# Side-chain replacements in an antibody Fv against a Zn-ribbon OB-fold protein

The target is a Zn-ribbon domain-containing OB-fold protein from Euryarchaeota.

Target sequence: MITYNEFMKNLESGDFLVLKCKKCGTLNLPPKALCQECFDSELECIKIKNKGKILSYTTIHVPSTKFKDRAPYTSAIVELEGGIKITGIVLTDPEVGKKVRIETENGAIVFR

Starting Fv, numbered sequentially along each chain: VH: QVQLQESGPGLVAPSQSLSITCTVSGFSLTHHGVNWVRQPPGKGLEWLGMIATDGSSGYNSALKSRLSISKDNSKSQVFLKMNSLHTDDTARYYCARDLIGYIYYWGQGTTLTVSS VL: DIVLTQSPASLSASVGETVTITCRASGNVNKRLAWYQQKQGKSPQLLVYYASYLADGVPSRFSGSGSGTQYSLKINSLQPEDFGSYYCQHSYGLTSTFGGGTKLEIK

Predicted structure:
């Protein structure tokens, strides 16, 4: 079992660890006790590429303030190897189909 | 850089046992599984089996009674053992890193000849 | 056990032609199918995974398609480096199988 905190710490060190079902081969994001496809409990930890493509995105504007030194931010859903989807903040110009790297920044998942 | 290197005996007699070692570098056996694949001279690829990151294994059902795959994570080694060899087992044997059931990185392979 | 049947077993084609190789599965493999290229004397190389995703570094003239039991690898505008053998592969959990292969020779 990989907890969410362990998942994030591993990702910080460059290891994108997910759970492969030993019965059907479906990939599952931690934390999971059961395969999302077949509900089997025999999951193995594997490493996948820190790369994916943007499926969709939304730009979120924050109200301007006197101390505005932050840009609007973009949240995206990114598709990874094996069809897994993950949400994070896009740090590059967004475009559907754009290939991005998955990284962490200040405890959050980011896409560059 | 990811590398896999097979090392085996080269020549063995029929009815004996085979042991091939796959030494890996550039990745951890706790992060990636390893497949074994063989190819007889002039013929196609035949999957033999794999070992998962947690040490569990899967085998080609036609060969299962003769095969055993194990590993030593600390030595970065995977072991293929096959009993009761016959001349049809003559082939090039590959180890290869698993990627979600597909094989991205292959070793160079090592040749086994089964002959009296 | 899933059996993969490739066709044709061999073919000849000229540089610049487009060819298609097929892989038929004995049961639904739900796009869990890969394609490999093997040049004579070399280890196999992954071309396509999950039926249609190109592996890193694979030229865009290669494409995979299919669903259910029927899958294809298409090679547009053949180059001299494309001749060799091609294999399909299915994996499920901890098991896997290869098709019998297709030998592509230059005319």
């Amino acid at each position: 079992m990989i907890t969410y905190n362990e998942f994030m710490k591993n990702l910080e060190s460059g290891d994108f660890l997910v759970l492969k079902c030993k019965k059907c081969g479906t990939l599952n994001l931690p934390p999971k006790a059961l395969c999302q496809e077949c509900f089997d409990s025999e999951l193995e930890c594997i490493k996948i590429k820190n790369k994916g493509k943007i499926l969709s995105y939304t730009t979120i504007h924050v109200p301007s303030t006197k101390f505005k030194d932050r840009a609007p931010y973009t949240s995206a859903i990114v598709e990874l190897e094996g069809g897994i989807k993950i949400t994070g903040i896009v740090l590059t110009d967004p475009e559907v189909g754009k290939k991005v790297r998955i990284e962490t920044e200040n405890g959050a998942i980011v896409f560059r | 850089q990811v590398q896999l290197q097979e090392s085996g005996p080269g020549l063995v007699a029929p009815s004996q046992s085979l042991s091939i070692t796959c030494t890996v570098s550039g990745f951890s056996l706790t992060h990636h599984g390893v497949n074994w694949v063989r190819q007889p001279p002039g013929k196609g690829l035949e999957w033999l089996g794999m070992i998962a990151t947690d040490g569990s294994s899967g085998y080609n059902s036609a060969l299962k009674s003769r095969l055993s795959i194990s590993k030593d994570n600390s030595k970065s080694q995977v072991f293929l053992k096959m009993n009761s060899l016959h001349t049809d087992d003559t082939a090039r044997y590959y180890c290869a890193r698993d990627l979600i059931g597909y094989i991205y990185y292959w070793g160079q392979g090592t040749t086994l000849t089964v002959s009296s | 056990d899933i059996v993969l049947t490739q066709s044709p077993a061999s073919l000849s084609a000229s540089v610049g032609e487009t060819v298609t190789i097929t892989c038929r599965a004995s049961g639904n493999v739900n796009k869990r199918l890969a394609w490999y290229q093997q040049k004579q004397g070399k280890s196999p190389q992954l071309l396509v995974y999950y039926a249609s995703y190109l592996a890193d570094g694979v030229p865009s003239r290669f494409s995979g398609s299919g669903s259910g039991t029927q899958y294809s690898l298409k090679i547009n505008s053949l180059q001299p480096e494309d001749f060799g053998s091609y294999y399909c592969q299915h994996s499920y959990g901890l098991t896997s199988t290869f098709g019998g292969g297709t030998k592509l020779e230059i005319k």

All structures and binding effects described here come from computation, not measurement.

## The light-chain CDR3 and heavy-chain position 31

The first round modifies the starting design, its parent, through light-chain Gly93Ala/Leu94Phe. Gly93 grazes target Lys20 to Gly25, and Leu94 packs against target Lys22. Predicted affinity falls. The variant has no reliable pose, perhaps because this close approach leaves little room for larger side chains.

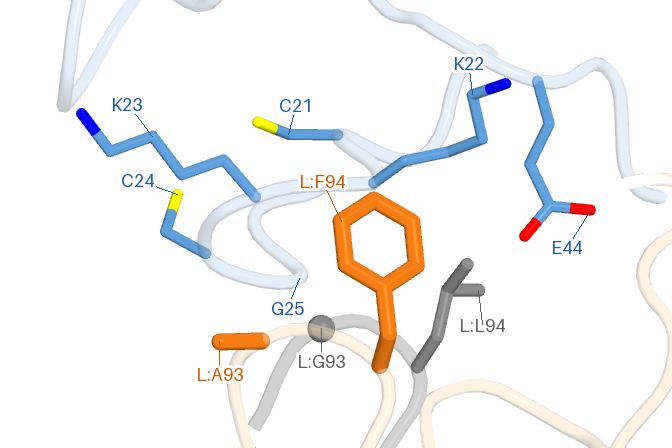
Light-chain Gly93Ala/Leu94Phe overlaid on the parent's pose near target Cys21 to Gly25, with old side chains gray, new ones orange and target residues blue. The close-ups each come from a single predicted structure, whose polar contacts are dashed; the text counts only contacts that most of the models share.

Heavy-chain His31Phe comes next, with light-chain Ala51Leu. His31 lies against target Leu17 and Lys47 and shares a backbone hydrogen bond with the latter; Ala51 has no stable contact. With both replacements in place, computed binding is stronger, and the variant becomes the parent. Phe31 keeps those contacts and adds target Asp15, while Leu51 stays unengaged. A nonpolar ring plausibly suits the leucine and the lysine's hydrocarbon stem, although neither replacement is tested alone.

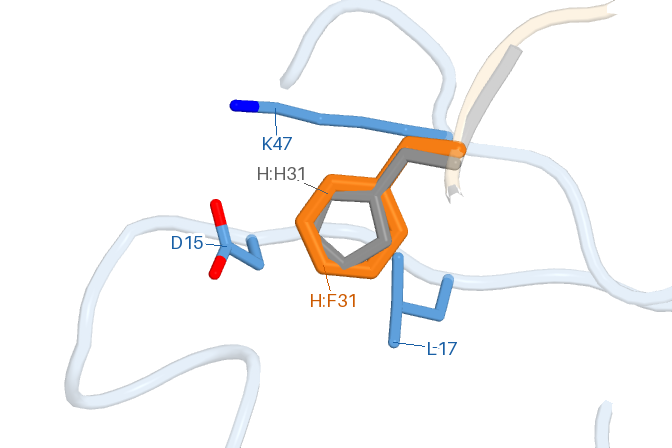
Heavy-chain His31Phe beside target Asp15, Leu17 and Lys47.

## The heavy-chain CDR2 and the CDR3 loops

Heavy-chain Thr53 hydrogen-bonds to target Glu44 and the backbone of Cys45, while light-chain Gly93 skims the target's Lys20 to Gly25 stretch. When heavy-chain Thr53Val with light-chain Gly93Met is set against the parent, its predicted binding is far inferior. No dependable pose emerges. Valine has threonine's shape without its hydroxyl, and methionine may crowd the target, so either could be responsible.

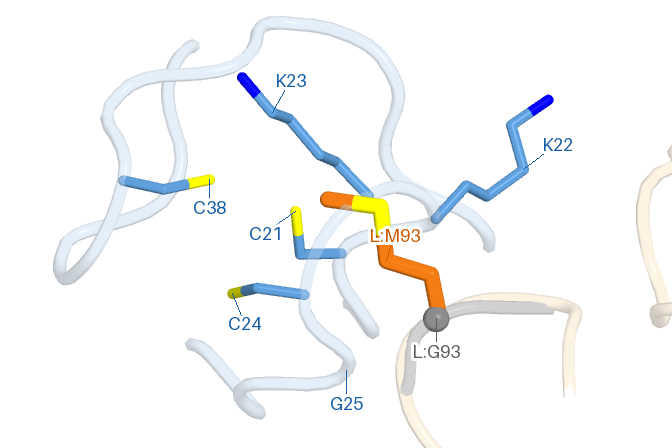
Light-chain Gly93Met overlaid on the parent's pose near target Cys21 to Gly25 and Cys38.

The next round pairs heavy-chain Ala52Leu with light-chain Tyr92Arg. Ala52 just reaches target Glu44, and Tyr92 rests on target Lys23 and Cys24. The result is a large predicted loss of affinity, with an uncertain pose. Leucine may be too bulky beside Thr53, or arginine may be unwelcome near a lysine.

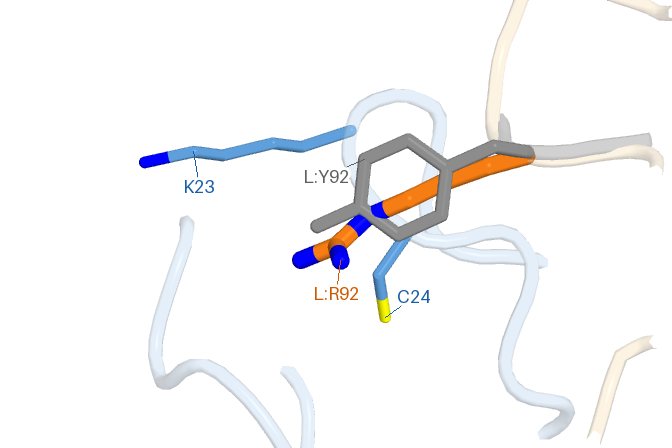
Light-chain Tyr92Arg with target Lys23 and Cys24.

Heavy-chain Asp98Gln with light-chain Tyr92Glu replaces the same tyrosine, along with an aspartate that forms a salt bridge to target Lys20. The binder appears to underperform the parent by a wide margin in the prediction. Its placement is unresolved, but neutral glutamine cannot preserve the charge pair, which is one likely cost.

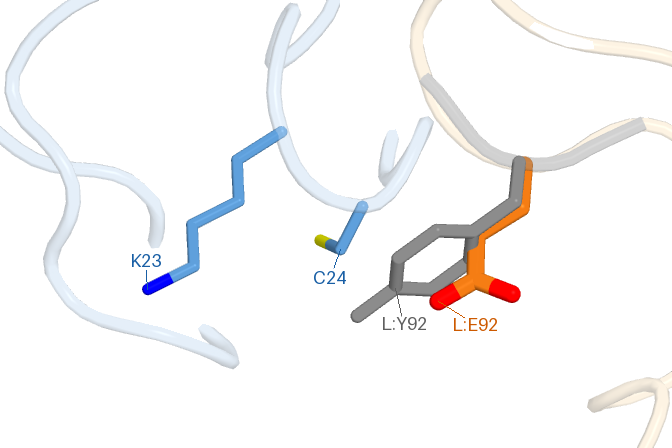
Light-chain Tyr92Glu with target Lys23 and Cys24.

## The surfaces around target Lys47 and Lys49

Heavy-chain Phe31Tyr/Tyr104Glu is combined with light-chain Tyr53Leu. Phe31 covers target Asp15, Leu17 and Lys47, Tyr104 has no lasting contact, and Tyr53 hydrogen-bonds to target Glu79. Under these replacements, predicted affinity goes up, and all three are carried forward. Tyr31 retains Leu17 and Lys47, Leu53 gives up the hydrogen bond, and Glu104 forms a salt bridge with target Lys49. That new charge pair is a plausible, though unisolated, source of the gain.

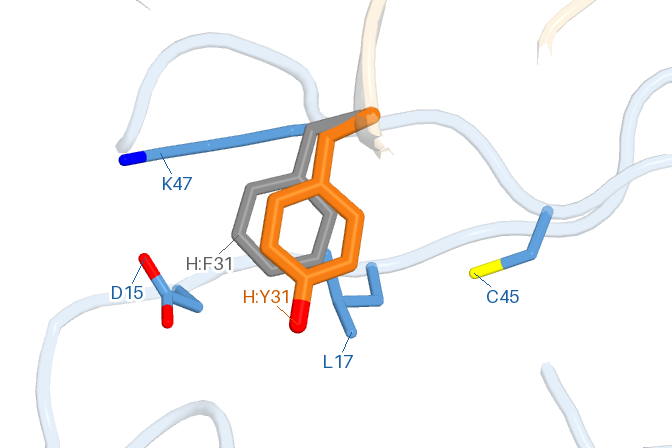
Heavy-chain Phe31Tyr among target Asp15, Leu17, Cys45 and Lys47.

The binder is then modified through heavy-chain Tyr31Ser and light-chain Leu94Asn. Tyr31 packs against target Leu17 and Lys47, and Leu94 against target Lys22, each also making a backbone hydrogen bond. Computed affinity falls sharply. No convincing pose remains, which suggests that small polar side chains serve at least one of these packing sites poorly.

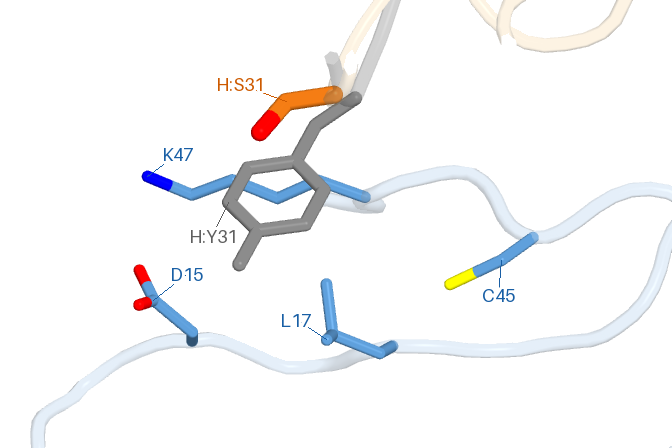
Heavy-chain Tyr31Ser among target Asp15, Leu17, Cys45 and Lys47.

Light-chain Tyr92Arg returns, now with heavy-chain Ile103Gly. Tyr92 still touches target Lys23 and Cys24, whereas Ile103 makes no persistent contact. With this pair in place, predicted binding is stronger, giving a new parent. Arg92 keeps only Cys24, and Gly103 stays clear of the target. Light-chain Tyr49 gains a hydrogen bond to the backbone of target Gly82, and light-chain Leu53 packs against that glycine, although heavy-chain Glu104 nears the like-charged target Glu81. The interface may have resettled around a more flexible loop. Arginine's acceptance here casts suspicion on heavy-chain Ala52Leu in the earlier pairing, though the parents differ.

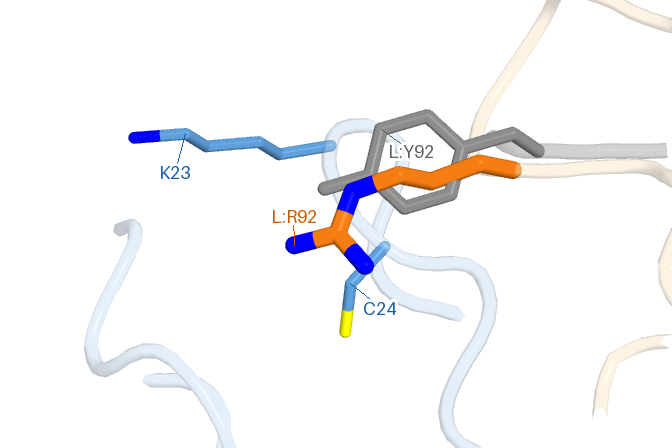
Light-chain Tyr92Arg beside target Lys23 and Cys24.

## The light-chain contact with target Gly82

Heavy-chain Tyr31Phe with light-chain Tyr49Asn alters two tyrosines, the first lying on target Leu17, Cys45 and Lys47, the second bonded to the Gly82 backbone. Set against the parent, the variant is predicted to bind far less well. It adopts a different pose, with Phe31 off the target and Asn49 merely brushing target Cys45. Phenylalanine served earlier, so the lost Gly82 bond may matter in this setting.

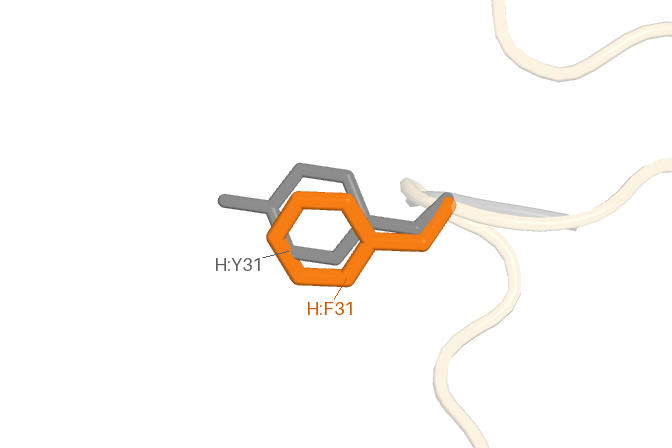
Heavy-chain Tyr31Phe, with the parent overlaid on the new pose and no target residue near enough to draw.

The following round takes heavy-chain Tyr31Phe with light-chain Tyr49Asn/Ala55Asn, adding a position that has no regular target contact. This variant also gives a large predicted loss. Phe31 is again disengaged, Asn49 grazes target Cys45, and Asn55 finds no partner. Heavy-chain Asp54 and light-chain Leu94 lose contacts with target Lys22, and heavy-chain Glu104 loses target Lys49, suggesting a broad disturbance.

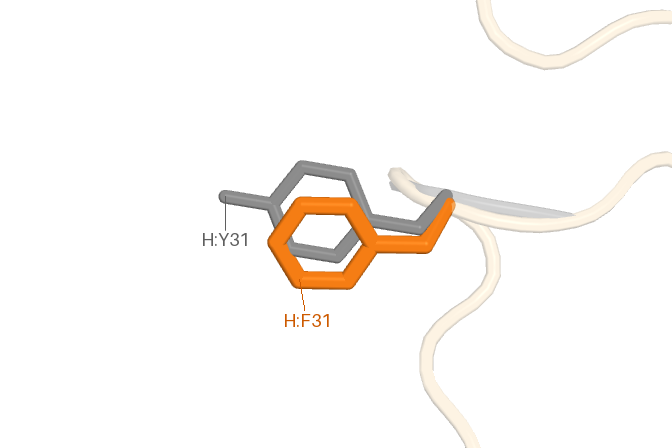
Heavy-chain Tyr31Phe, with the parent overlaid on the variant's pose and no target residue within drawing range.

## Polar contacts on both chains

Light-chain Arg32 packs against target Cys24 and hydrogen-bonds to its backbone and to Thr26; light-chain Asp56 pairs with target Lys49. With Arg32Tyr/Asp56Trp in place, the modelled binder falls far short of the parent. Its pose is uncertain, and the aromatic rings probably cannot reproduce these charged and polar interactions.

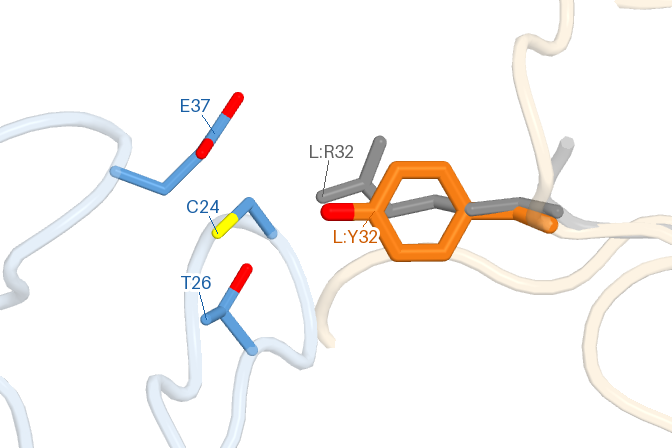
Light-chain Arg32Tyr overlaid on the parent's pose near target Cys24, Thr26 and Glu37.

Heavy-chain Tyr31Trp/Thr53Tyr and light-chain Arg32Pro/Leu94Val together alter the contacts with target Leu17 and Lys47, Glu44 and Cys45, Cys24 and Thr26, and Lys22, respectively. Under this combination, expected affinity goes down steeply, and no pose is trustworthy. Proline cannot supply arginine's hydrogen bonds and the larger rings may clash, but the effects are inseparable.

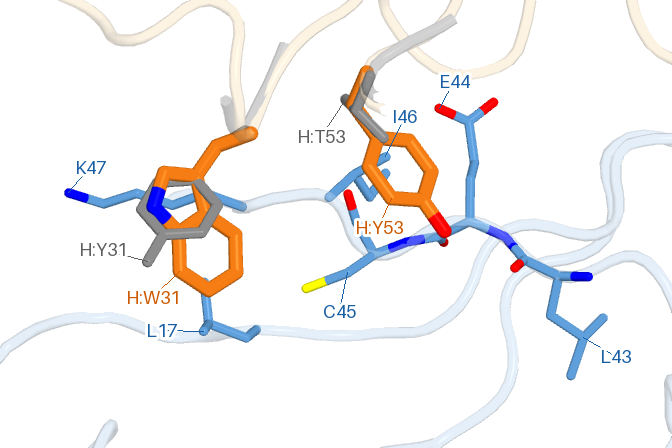
Heavy-chain Tyr31Trp/Thr53Tyr overlaid on the parent's pose near target Leu17 and Leu43 to Lys47.

Another round modifies the binder through heavy-chain Thr53Arg/Ile100Phe and light-chain Asp56Arg. Thr53 bonds to target Glu44 and Cys45, Ile100 rests on target Leu27, and Asp56 pairs with target Lys49. Predicted affinity falls greatly, without a settled pose. Charge reversal beside Lys49 and added bulk at the other two sites are all plausible causes.

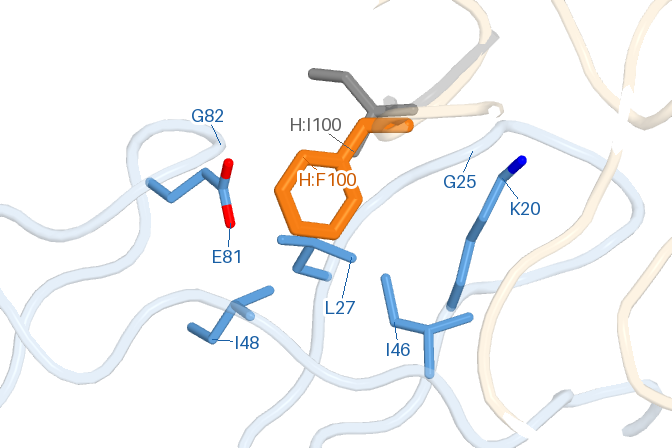
Heavy-chain Ile100Phe overlaid on the parent's pose near target Lys20, Leu27, Ile46 and Glu81.

Heavy-chain Ala52Pro/Asp98Ser replaces a light touch on target Lys22 and Glu44 and the salt bridge to target Lys20. With these in place, computed binding is weaker than the parent's. Pro52 still grazes Glu44, but Ser98 holds no contact. As with glutamine, the missing negative charge is a likely contributor.

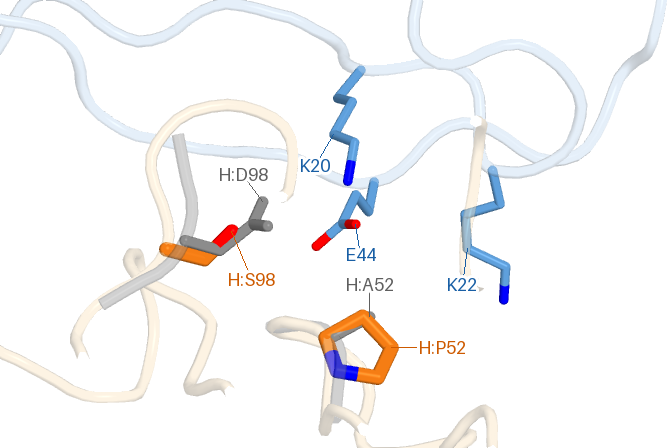
Heavy-chain Ala52Pro/Asp98Ser with target Lys20, Lys22 and Glu44.

## The light-chain CDR2 and heavy-chain loops

Light-chain Tyr49Asn/Ala55Asn is next joined to heavy-chain Tyr31Val/Leu99Asp. Tyr49 bonds to target Gly82, Ala55 is unengaged, Tyr31 covers target Leu17, Cys45 and Lys47, and Leu99 touches target Glu81. Compared with the parent, predicted binding is superior, and all four replacements are retained.

Val31 keeps Leu17, Lys47 and the backbone bond, so a ring is unnecessary there. Asp99, Asn49 and Asn55 have no stable contacts, but heavy-chain Ile100 takes over Glu81, light-chain Leu51 bonds backbone to backbone with Gly82, and light-chain Leu53 moves from Gly82 to target Lys53. Heavy-chain Glu104 escapes Glu81, while light-chain Asp56 loses target Lys49. This rearrangement may compensate for Tyr49, whose replacement evidently depends on context.

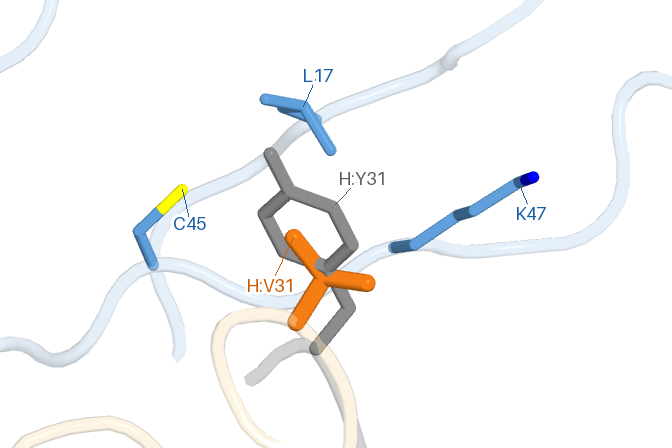
Heavy-chain Tyr31Val with target Leu17, Cys45 and Lys47.

Heavy-chain His32Arg/Thr53Phe with light-chain Leu94Tyr changes residues that contact target Lys47, Glu44 and Cys45, and Lys22, respectively. The variant shows a large predicted loss and cannot be placed reliably. Arginine may repel Lys47, while phenylalanine lacks the threonine hydroxyl.

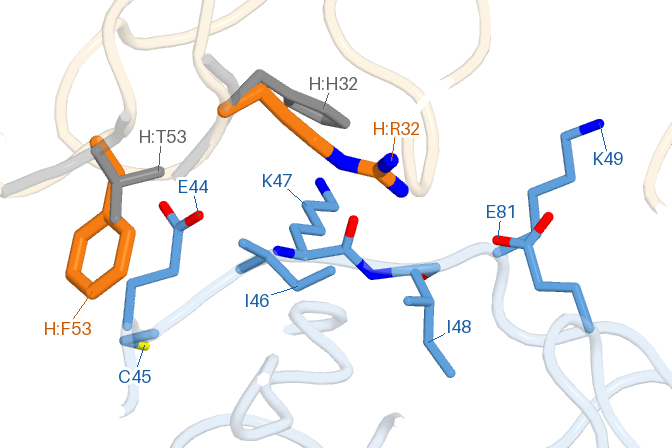
Heavy-chain His32Arg/Thr53Phe overlaid on the parent's pose near target Glu44 to Lys49 and Glu81.

Heavy-chain Asp54 forms a salt bridge with target Lys22, and light-chain Arg92 packs against target Cys24. With Asp54Val and Arg92Thr in place, the binder is predicted to underperform the parent greatly. Thr92 keeps Cys24, and Val54 packs against target Lys22 and Glu44, but packing probably cannot substitute for the charge pair. Contacts with target Leu17, Gly82 and Lys53 also disappear.

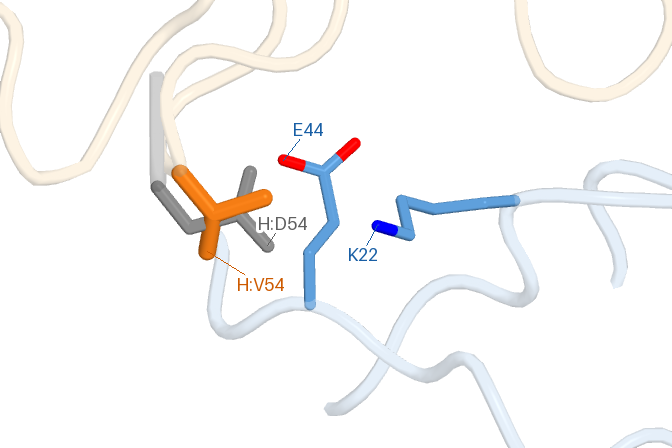
Heavy-chain Asp54Val with target Lys22 and Glu44.

## What the target asks of a binder

The best design carries heavy-chain His31Val/Leu99Asp/Ile103Gly/Tyr104Glu and light-chain Tyr49Asn/Ala51Leu/Tyr53Leu/Ala55Asn/Tyr92Arg. It is predicted to bind far better than the start, with a confidently modelled interface.

Final sequence: VH: QVQLQESGPGLVAPSQSLSITCTVSGFSLTVHGVNWVRQPPGKGLEWLGMIATDGSSGYNSALKSRLSISKDNSKSQVFLKMNSLHTDDTARYYCARDDIGYGEYWGQGTTLTVSS VL: DIVLTQSPASLSASVGETVTITCRASGNVNKRLAWYQQKQGKSPQLLVNYLSLLNDGVPSRFSGSGSGTQYSLKINSLQPEDFGSYYCQHSRGLTSTFGGGTKLEIK

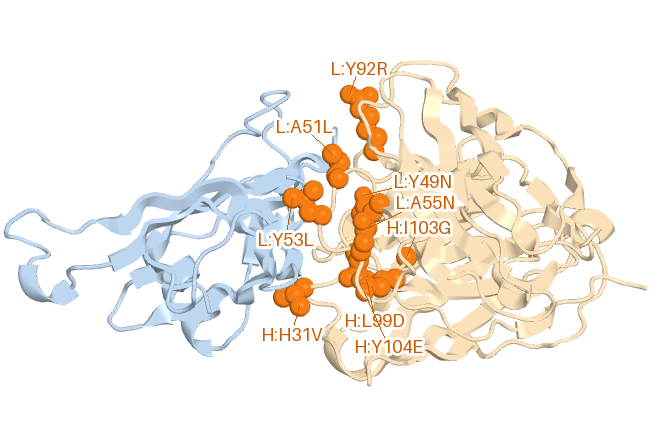
The final complex, with the target pale blue, the binder pale orange and side chains differing from the start as orange spheres.

The predictions favor acidic side chains facing the target's lysines: heavy-chain Asp54 at Lys22, Asp98 at Lys20 and Glu104 at Lys49, and light-chain Asp56, which in the final model reaches Lys51 and Lys99. They also favor the hydrogen bonds of heavy-chain Thr53 with target Glu44 and Cys45, and of light-chain Arg32 with target Cys24 and Thr26.

Packing matters where backbones meet. Heavy-chain position 31 suits valine, phenylalanine or tyrosine against target Leu17 and Lys47, depending on context, while light-chain Leu94 holds target Lys22 and light-chain Leu51 bonds to target Gly82. Heavy-chain His32 and Ile100 and light-chain Leu53 and Arg92 add further packing.

Because replacements always came in groups, the cautions are inferences. The predictions disfavor removing the acidic partners of the lysines, replacing heavy-chain Thr53 or light-chain Arg32 or Leu94, and enlarging heavy-chain Ala52 or light-chain Gly93.